Scientist: The target is a calcium-binding protein from Chloroflexota, possibly just one domain of it: MKPIPEDKAREERIGEITADANDIEEIMMGWFAYLDDSIVFPFEAECIEQEQISPLRKGEKVTALELLSEEDSRNDFFVLIEWSGRKMGVPLAQLKPLKVSKETKQAIEDWQYWKARGYEF

The starting antibody Fv is: VH: EVQLVQSGAEVKKPGESLKISCKGSGYNLDNEFIGWVRQMPGKGLEWMGMILPGFGLTRYSPSFQGQVTISADKSITTAYLQWSSLKASDTAMYYCARGAKENKTGALDPWGQGTLVTVSS VL: DIVMTQTPLSSPVTLGQPASISCRSSQSIVEDSIFNTLSWLQQRPGQPPRLLIYKISNRFSGVPDRFSGSGAGTDFTLKISRVEAEDVGVYYCMQRDGTKVTFGGGTKVEIK

Here is the predicted structure of the unmutated complex.
């Protein structure tokens, strides 16, 4: 997959997120701080991409409940969702937020941008 | 209601080790930053560093890097501050504080009650 | 690294009169920053700090309306409109920049 085009505004925010980070762990902490501060839960979302570790298919609607911080996340960010009366963790990046604040939308899209650019921890 | 309860006051001699604790109640600490703050007698507040217990990630203030160890035990919702070899200059009040997610303040709330550490010959 | 400078170091105030505390940051708290927040803490004698004001001007739950915060850029102010006996203590500004936290040096408010 080729990286998507660079977005100056998102790169500037990523610069703040990763500023003065000395290693991968500090980069991940910076991202968690940004996402945790900016995303207001709960929010309604729609699955936009299938992932092997997630049962969601494109178009499925869920309620995102909280940002997860489990070691098993493998350097990815997961959210707890409610889906058909069940709760499970899914990748944040596969969800498009619906009817959310500008700040919540921006944070999620910035993370999706990071992933789409092929940036890594 | 979320509370942070710290271990009791300590009287130690130079060269001894020490591990003080900060136990959360009310909610799981895994999704929260827990920070440590030093206040030397008659002095102001000094940021020591923080931990994100869910990921086991730490970030230290440069002044405290290599001087202390911040850790956590998720199974008992407890964060720790540890010295391998205390100095008289470590005599201070030590506070833990949570990076408050629930109200999106970007601040520290609640604070623990403090642990007084006295290091003297 | 960010430095937070508070003035005055000590503010003796007559009961019922206003008090004003300044905090200056070495780097601007820019409106476009995703992380930068400024808070005010109160530490009464013998007590841990407590949150008073977050994000420059928002009063935390349970904080009396005689406390207000203002400012922009590098210059911020905490005001107490009418000082009461329970307001005696040390006040700190605090900047949080993501995972980095910096405190001001503190301002002691006391009744003269």
């Amino acid at each position: 997959m080729k990286p998507i085009p660079e977005d100056k505004a998102r790169e500037e925010r990523i610069g703040e997120i990763t500023a003065d980070a000395n290693d991968i762990e500090e980069i991940m902490m910076g991202w968690f701080a940004y996402l945790d501060d900016s995303i207001v839960f709960p929010f309604e979302a729609e699955c936009i991409e299938q992932e092997q570790i997630s049962p969601l298919r494109k178009g499925e609607k869920v309620t995102a409940l909280e940002l997860l911080s489990e070691e098993d996340s493998r350097n990815d960010f997961f959210v707890l969702i409610e889906w058909s009366g069940r709760k499970m963790g899914v990748p944040l990046a596969q969800l498009k937020p619906l009817k959310v604040s500008k700040e919540t939308k921006q944070a999620i899209e910035d993370w999706q941008y990071w992933k789409a650019r092929g940036y890594e921890f | 209601e979320v509370q942070l309860v710290q271990s009791g006051a300590e009287v130690k001699k130079p060269g001894e080790s020490l591990k003080i604790s900060c136990k959360g109640s009310g909610y799981n600490l895994d999704n929260e930053f827990i920070g440590w703050v030093r206040q030397m007698p008659g002095k102001g507040l000094e940021w020591m560093g923080m931990i994100l217990p869910g990921f086991g990630l730490t970030r230290y203030s440069p002044s405290f890097q290599g001087q202390v160890t911040i850790s956590a035990d998720k199974s008992i919702t407890t964060a720790y501050l540890q010295w391998s070899s205390l100095k008289a200059s470590d005599t201070a009040m030590y506070y833990c504080a949570r990076g408050a997610k629930e109200n999106k303040t970007g601040a520290l709330d609640p604070w623990g009650q403090g642990t007084l550490v006295t290091v003297s010959s | 690294d960010i430095v937070m400078t508070q003035t005055p170091l000590s503010s003796p105030v007559t009961l019922g009169q206003p008090a004003s505390i300044s905090c200056r940051s070495s780097q601007s708290i820019v409106e476009d920053s995703i992380f930068n927040t400024l808070s005010w803490l109160q530490q009464r004698p013998g007590q841990p700090p407590r949150l008073l004001i977050y994000k420059i001007s928002n009063r935390f739950s349970g904080v009396p309306d005689r406390f207000s915060g203002s400012g922009a850029g590098t210059d911020f102010t905490l005001k107490i409109s009418r000082v009461e006996a329970e307001d005696v203590g040390v006040y700190y500004c605090m900047q949080r920049d993501g995972t980095k936290v910096t405190f001001g040096g503190g301002t002691k408010v006391e009744i003269k």

Colleague: All the structures and binding outcomes here are computed predictions, not measurements.

Scientist: Numbering sequentially along each chain, what does K to H at position 100 of VL do to predicted affinity?

Colleague: Predicted affinity falls. VL K100, in CDR-L3, forms a salt bridge with target D20, which a shorter, mostly neutral histidine probably cannot maintain. The variant has no reliable pose to confirm that.

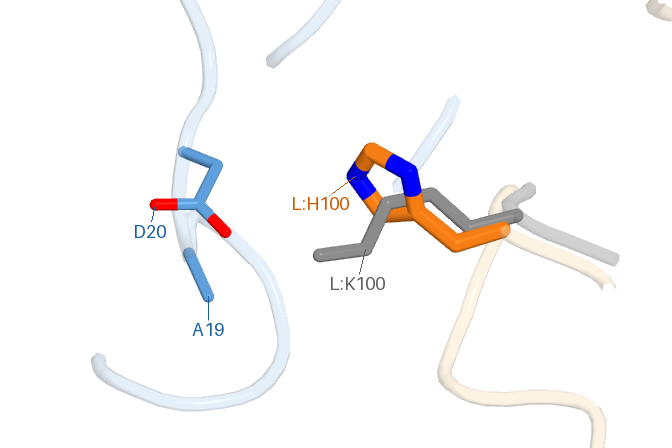
VL K to H at position 100 near target A19 and D20, with the old side chain gray, the new one orange and target residues blue. In every panel, a dashed line is a polar contact in that particular model; only those that persist from model to model count as bonds in the text.

Scientist: Is E to F at VH position 102 predicted to bind worse than the incumbent, our starting design?

Colleague: Yes, far worse. This CDR-H3 glutamate has no steady target contact, and the variant's placement is uncertain, so contacts don't explain the drop.

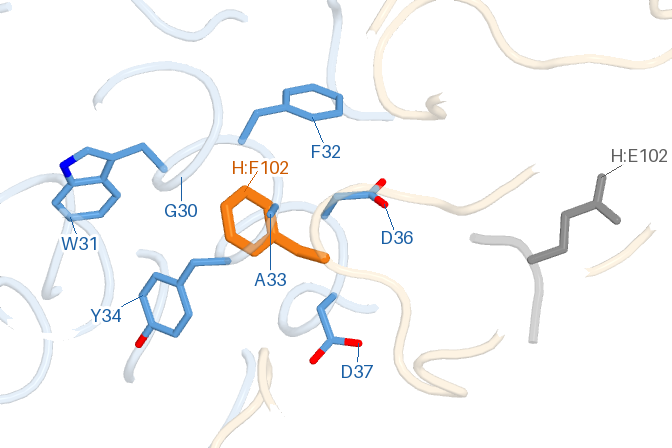
VH E to F at position 102, overlaid on the earlier pose near target A33, Y34, D36 and D37.

Scientist: Would you expect poorer binding from R to K at VH position 59?

Colleague: Yes, predicted binding is much poorer. VH R59, in CDR-H2, forms a salt bridge with target E26, rests against E26 and M29, and hydrogen-bonds to the D20 backbone. The variant cannot be placed confidently, but I infer that charge alone cannot replace arginine's broad, hydrogen-bonding tip.

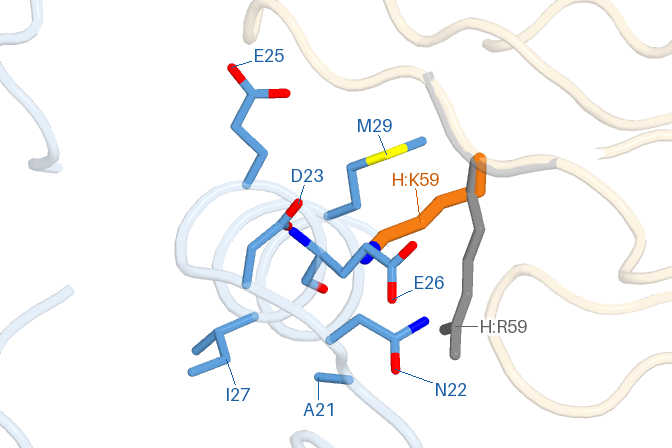
VH R to K at position 59, overlaid on the earlier pose near target D23, E25, E26 and M29.

Scientist: Would L to D at VH position 57 be a step backward?

Colleague: Yes, predicted binding worsens sharply. This CDR-H2 leucine lies against target E25, M28 and M29. The new pose is unclear, but aspartate would remove hydrophobic surface and bring negative charge to an acidic helix.

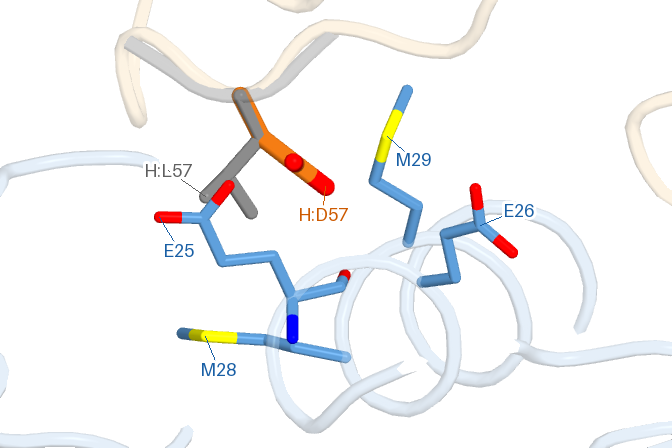
VH L to D at position 57, overlaid on the earlier pose near target E25, E26, M28 and M29.

Scientist: Is the variant with R to N at VL position 96 worse than the incumbent?

Colleague: Yes, it's predicted to be far worse. VL R96, in CDR-L3, only grazes target A33, and the variant has no dependable pose, so the cause is unclear.

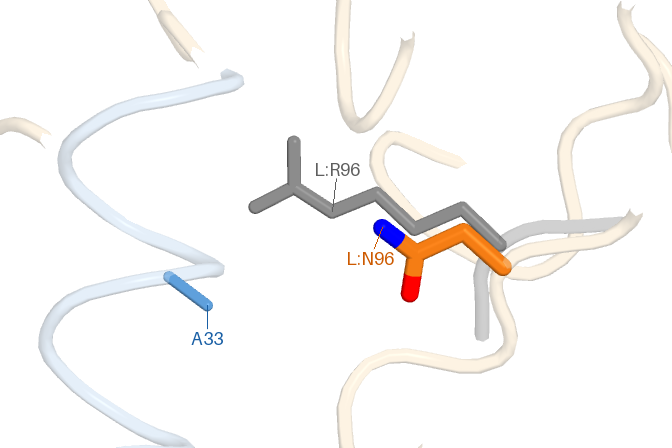
VL R to N at position 96, overlaid on the earlier pose near target A33.

Scientist: Describe the effect of G to L at VL position 98.

Colleague: Predicted affinity rises, and this becomes the incumbent. The CDR-L3 glycine hardly reaches target A33, whereas leucine nestles against I17, G30, A33 and Y34. Covering that hydrophobic patch seems to outweigh losses elsewhere, including the hydrogen bond from VL S33 to target E16.

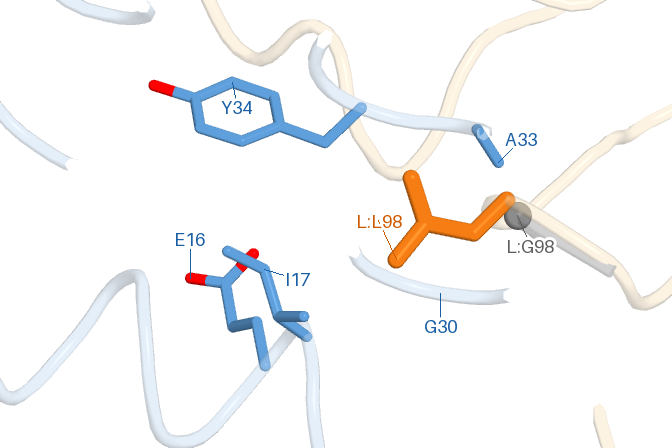
VL G to L at position 98, with target I17, G30, A33 and Y34.

Scientist: Does G to L at VH position 99 bind worse than that new incumbent?

Colleague: No, it is predicted to bind better, and it carries forward. Neither residue at this CDR-H3 position contacts the target steadily. Nearby VH K104, however, gains packing against target D37 and hydrogen bonds to the D36 and I39 backbones. Replacing a flexible glycine may steady the loop.

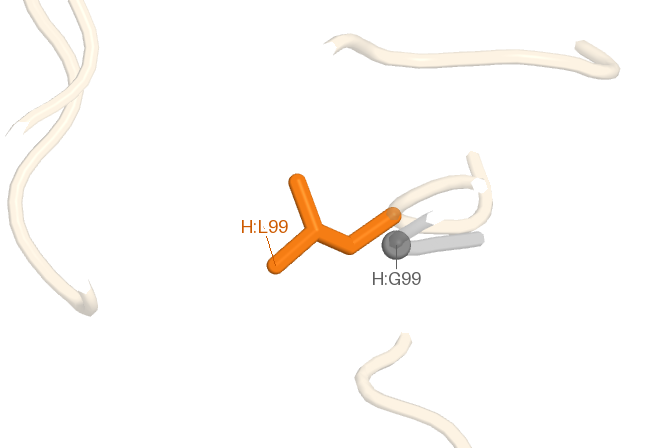
VH G to L at position 99, with no target residue close enough to show.

Scientist: In your opinion, does D to N at VH position 30 weaken binding?

Colleague: No, predicted binding is comparable, so the incumbent stays. Both residues hydrogen-bond to target S69 through the CDR-H1 backbone, which may be why the side chain's charge matters little.

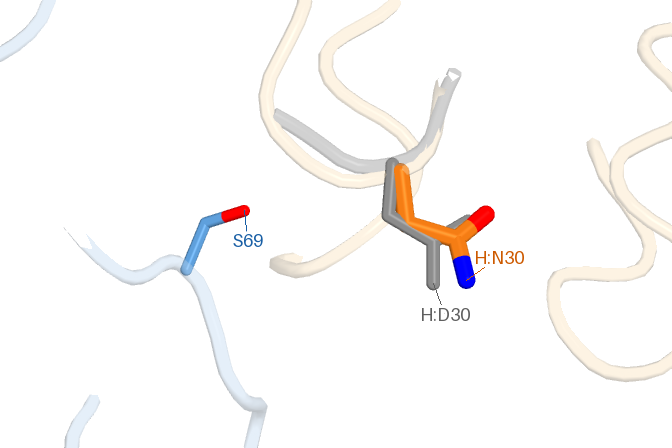
VH D to N at position 30, with target S69.

Scientist: Would F to N at VH position 33 set the binder back?

Colleague: Yes, modelled binding worsens. The CDR-H1 ring covers target M29, F32 and A33, while asparagine only brushes F32. A small polar side chain seems a poor match for this nonpolar helix face.

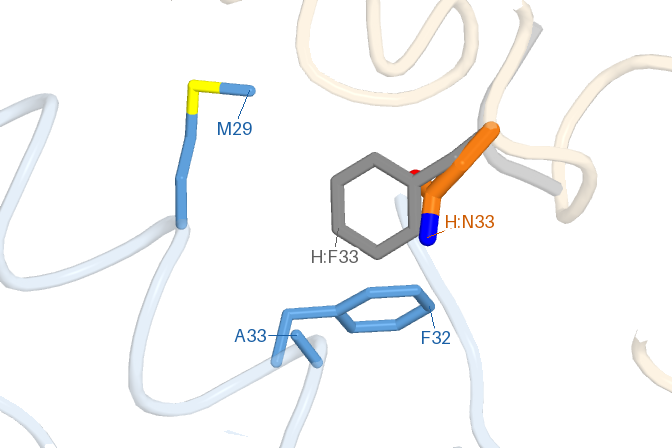
VH F to N at position 33, with target M29, F32 and A33.

Scientist: With both new leucines present, is E to F at VH position 102 worse than the incumbent?

Colleague: No, this time it's predicted to be better, and it becomes the incumbent. Where glutamate has no steady contact, VH F102 makes a backbone hydrogen bond to target D37. Other contacts rearrange too: VH R59 gains salt bridges with target D23 and E25 but loses its bond to D20, and VH N31 trades a bond to the target's S69 backbone for packing against F32.

The ring itself shows no packing, so the benefit may be indirect. Since the same change fares far worse in the starting design, one or both leucines probably let the loop accommodate it.

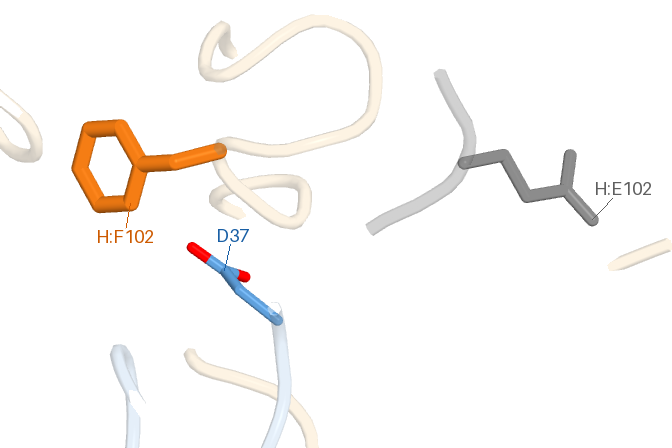
VH E to F at position 102 near target D37, with the previous binder overlaid on the new pose.

Scientist: How does predicted affinity respond to F to V at VH position 55?

Colleague: It falls steeply. In CDR-H2, VH F55 sits against target M28, F32, S69 and F77, and its backbone hydrogen-bonds to R74. Valine reaches only target S69 and E70. The pose shifts, and VH R59 loses its bridges to target D23 and E25. The large ring likely anchors the loop in that hydrophobic cluster.

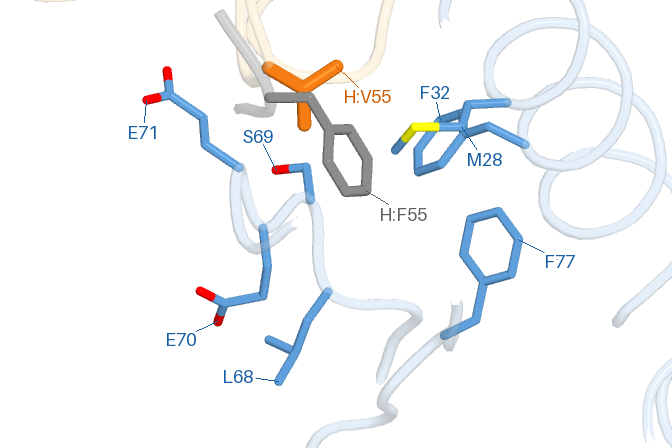
VH F to V at position 55, with target M28, F32, S69, E70 and F77.

Scientist: On the present incumbent, does D to N at VH position 30 make binding worse?

Colleague: No, the prediction is again equivalent, and aspartate stays. Either residue now makes only glancing contact with target S69.

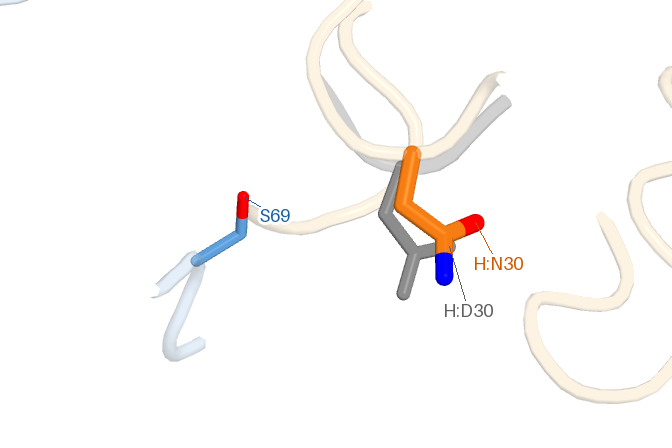
VH D to N at position 30, beside target S69.

Scientist: Do you think N to K at VH position 103 binds more poorly?

Colleague: No, computed binding is comparable, so it isn't kept. The CDR-H3 asparagine leans on target D37 and hydrogen-bonds to its backbone. Lysine keeps the packing, bonds to D37 through its own backbone, and adds a salt bridge with target E103. The cost of desolvating and ordering a lysine may cancel that gain.

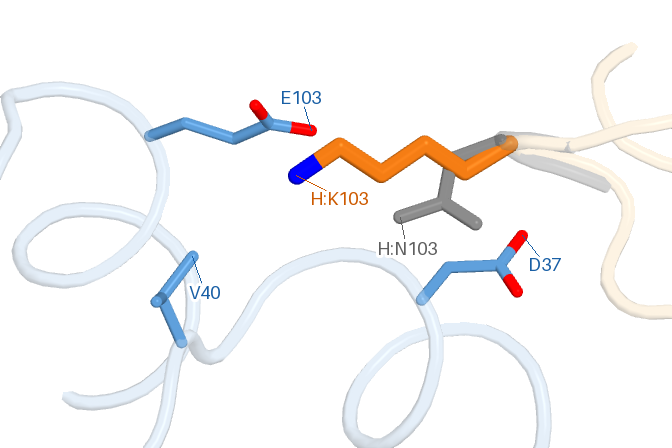
VH N to K at position 103, with target D37, V40 and E103.

Scientist: Would G to Y at VH position 56 be a step backward?

Colleague: No, the prediction is more like standing still, and glycine stays. This CDR-H2 residue skims target E71 and R74, while tyrosine lies against E71. A ring on that polar loop probably buries little useful surface.

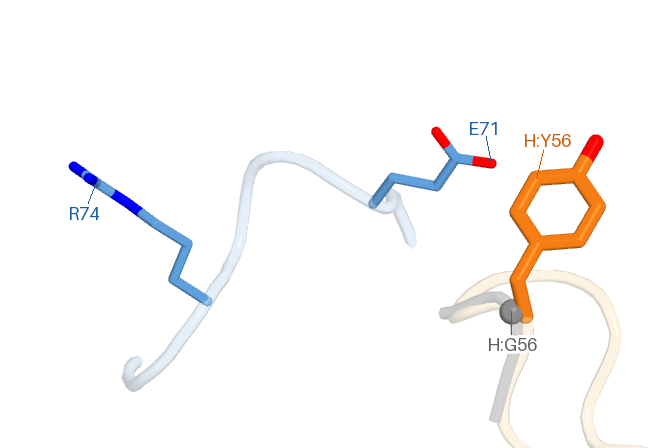
VH G to Y at position 56, with target E71 and R74.

Scientist: Is E to P at VL position 31 worse than the incumbent?

Colleague: No, they're predicted to be comparable, so the incumbent stands. Neither residue at this CDR-L1 position has a lasting contact with the target.

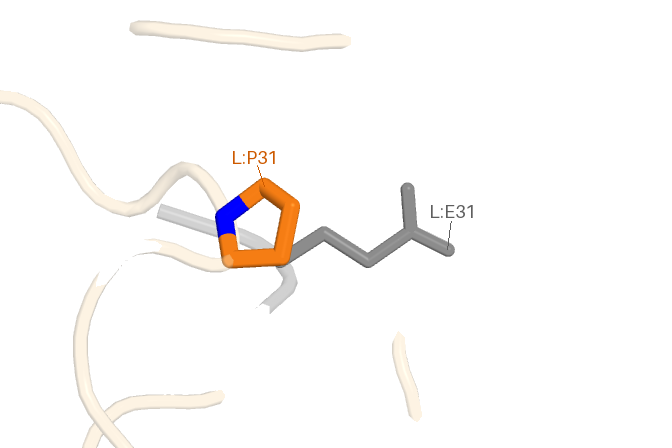
VL E to P at position 31, with no target residue close enough to show.

Scientist: Which design is best overall?

Colleague: The one combining VL L98, VH L99 and VH F102, which is predicted to bind far better than the start, with a confidently modelled interface: VH: EVQLVQSGAEVKKPGESLKISCKGSGYNLDNEFIGWVRQMPGKGLEWMGMILPGFGLTRYSPSFQGQVTISADKSITTAYLQWSSLKASDTAMYYCARLAKFNKTGALDPWGQGTLVTVSS VL: DIVMTQTPLSSPVTLGQPASISCRSSQSIVEDSIFNTLSWLQQRPGQPPRLLIYKISNRFSGVPDRFSGSGAGTDFTLKISRVEAEDVGVYYCMQRDLTKVTFGGGTKVEIK

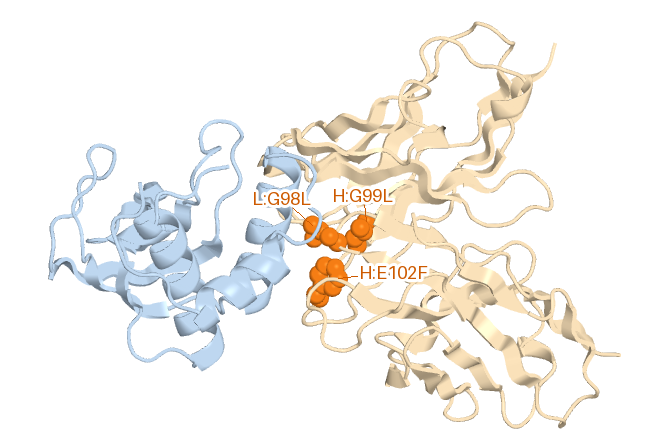
The final complex, with the target pale blue, the binder pale orange and side chains that differ from the start as orange spheres.

Scientist: So what does this target want from a binder?

Colleague: The predictions favor hydrophobic cover for the target helix around M28, M29, F32 and A33: aromatic rings at VH 33 and 55, and leucines at VH 57 and VL 98, the latter ending up against target M29 and G30. VL I34 and F35 extend that cover to target I17, though no variant tests them.

At the acidic rim, they favor arginine at VH 59, facing target D23, E25 and E26, while CDR-H3 meets D36 and D37. In that loop they favor leucine at VH 99, and phenylalanine at VH 102 once both new leucines are present.

They argue against shrinking the hydrophobic anchors or making them polar, and against treating lysine as a stand-in for arginine. They also favor keeping VL R96 and K100, although neither is a main contact in the final model. Extra contacts at the edge, as at VH 56 and 103, bring no clear predicted gain.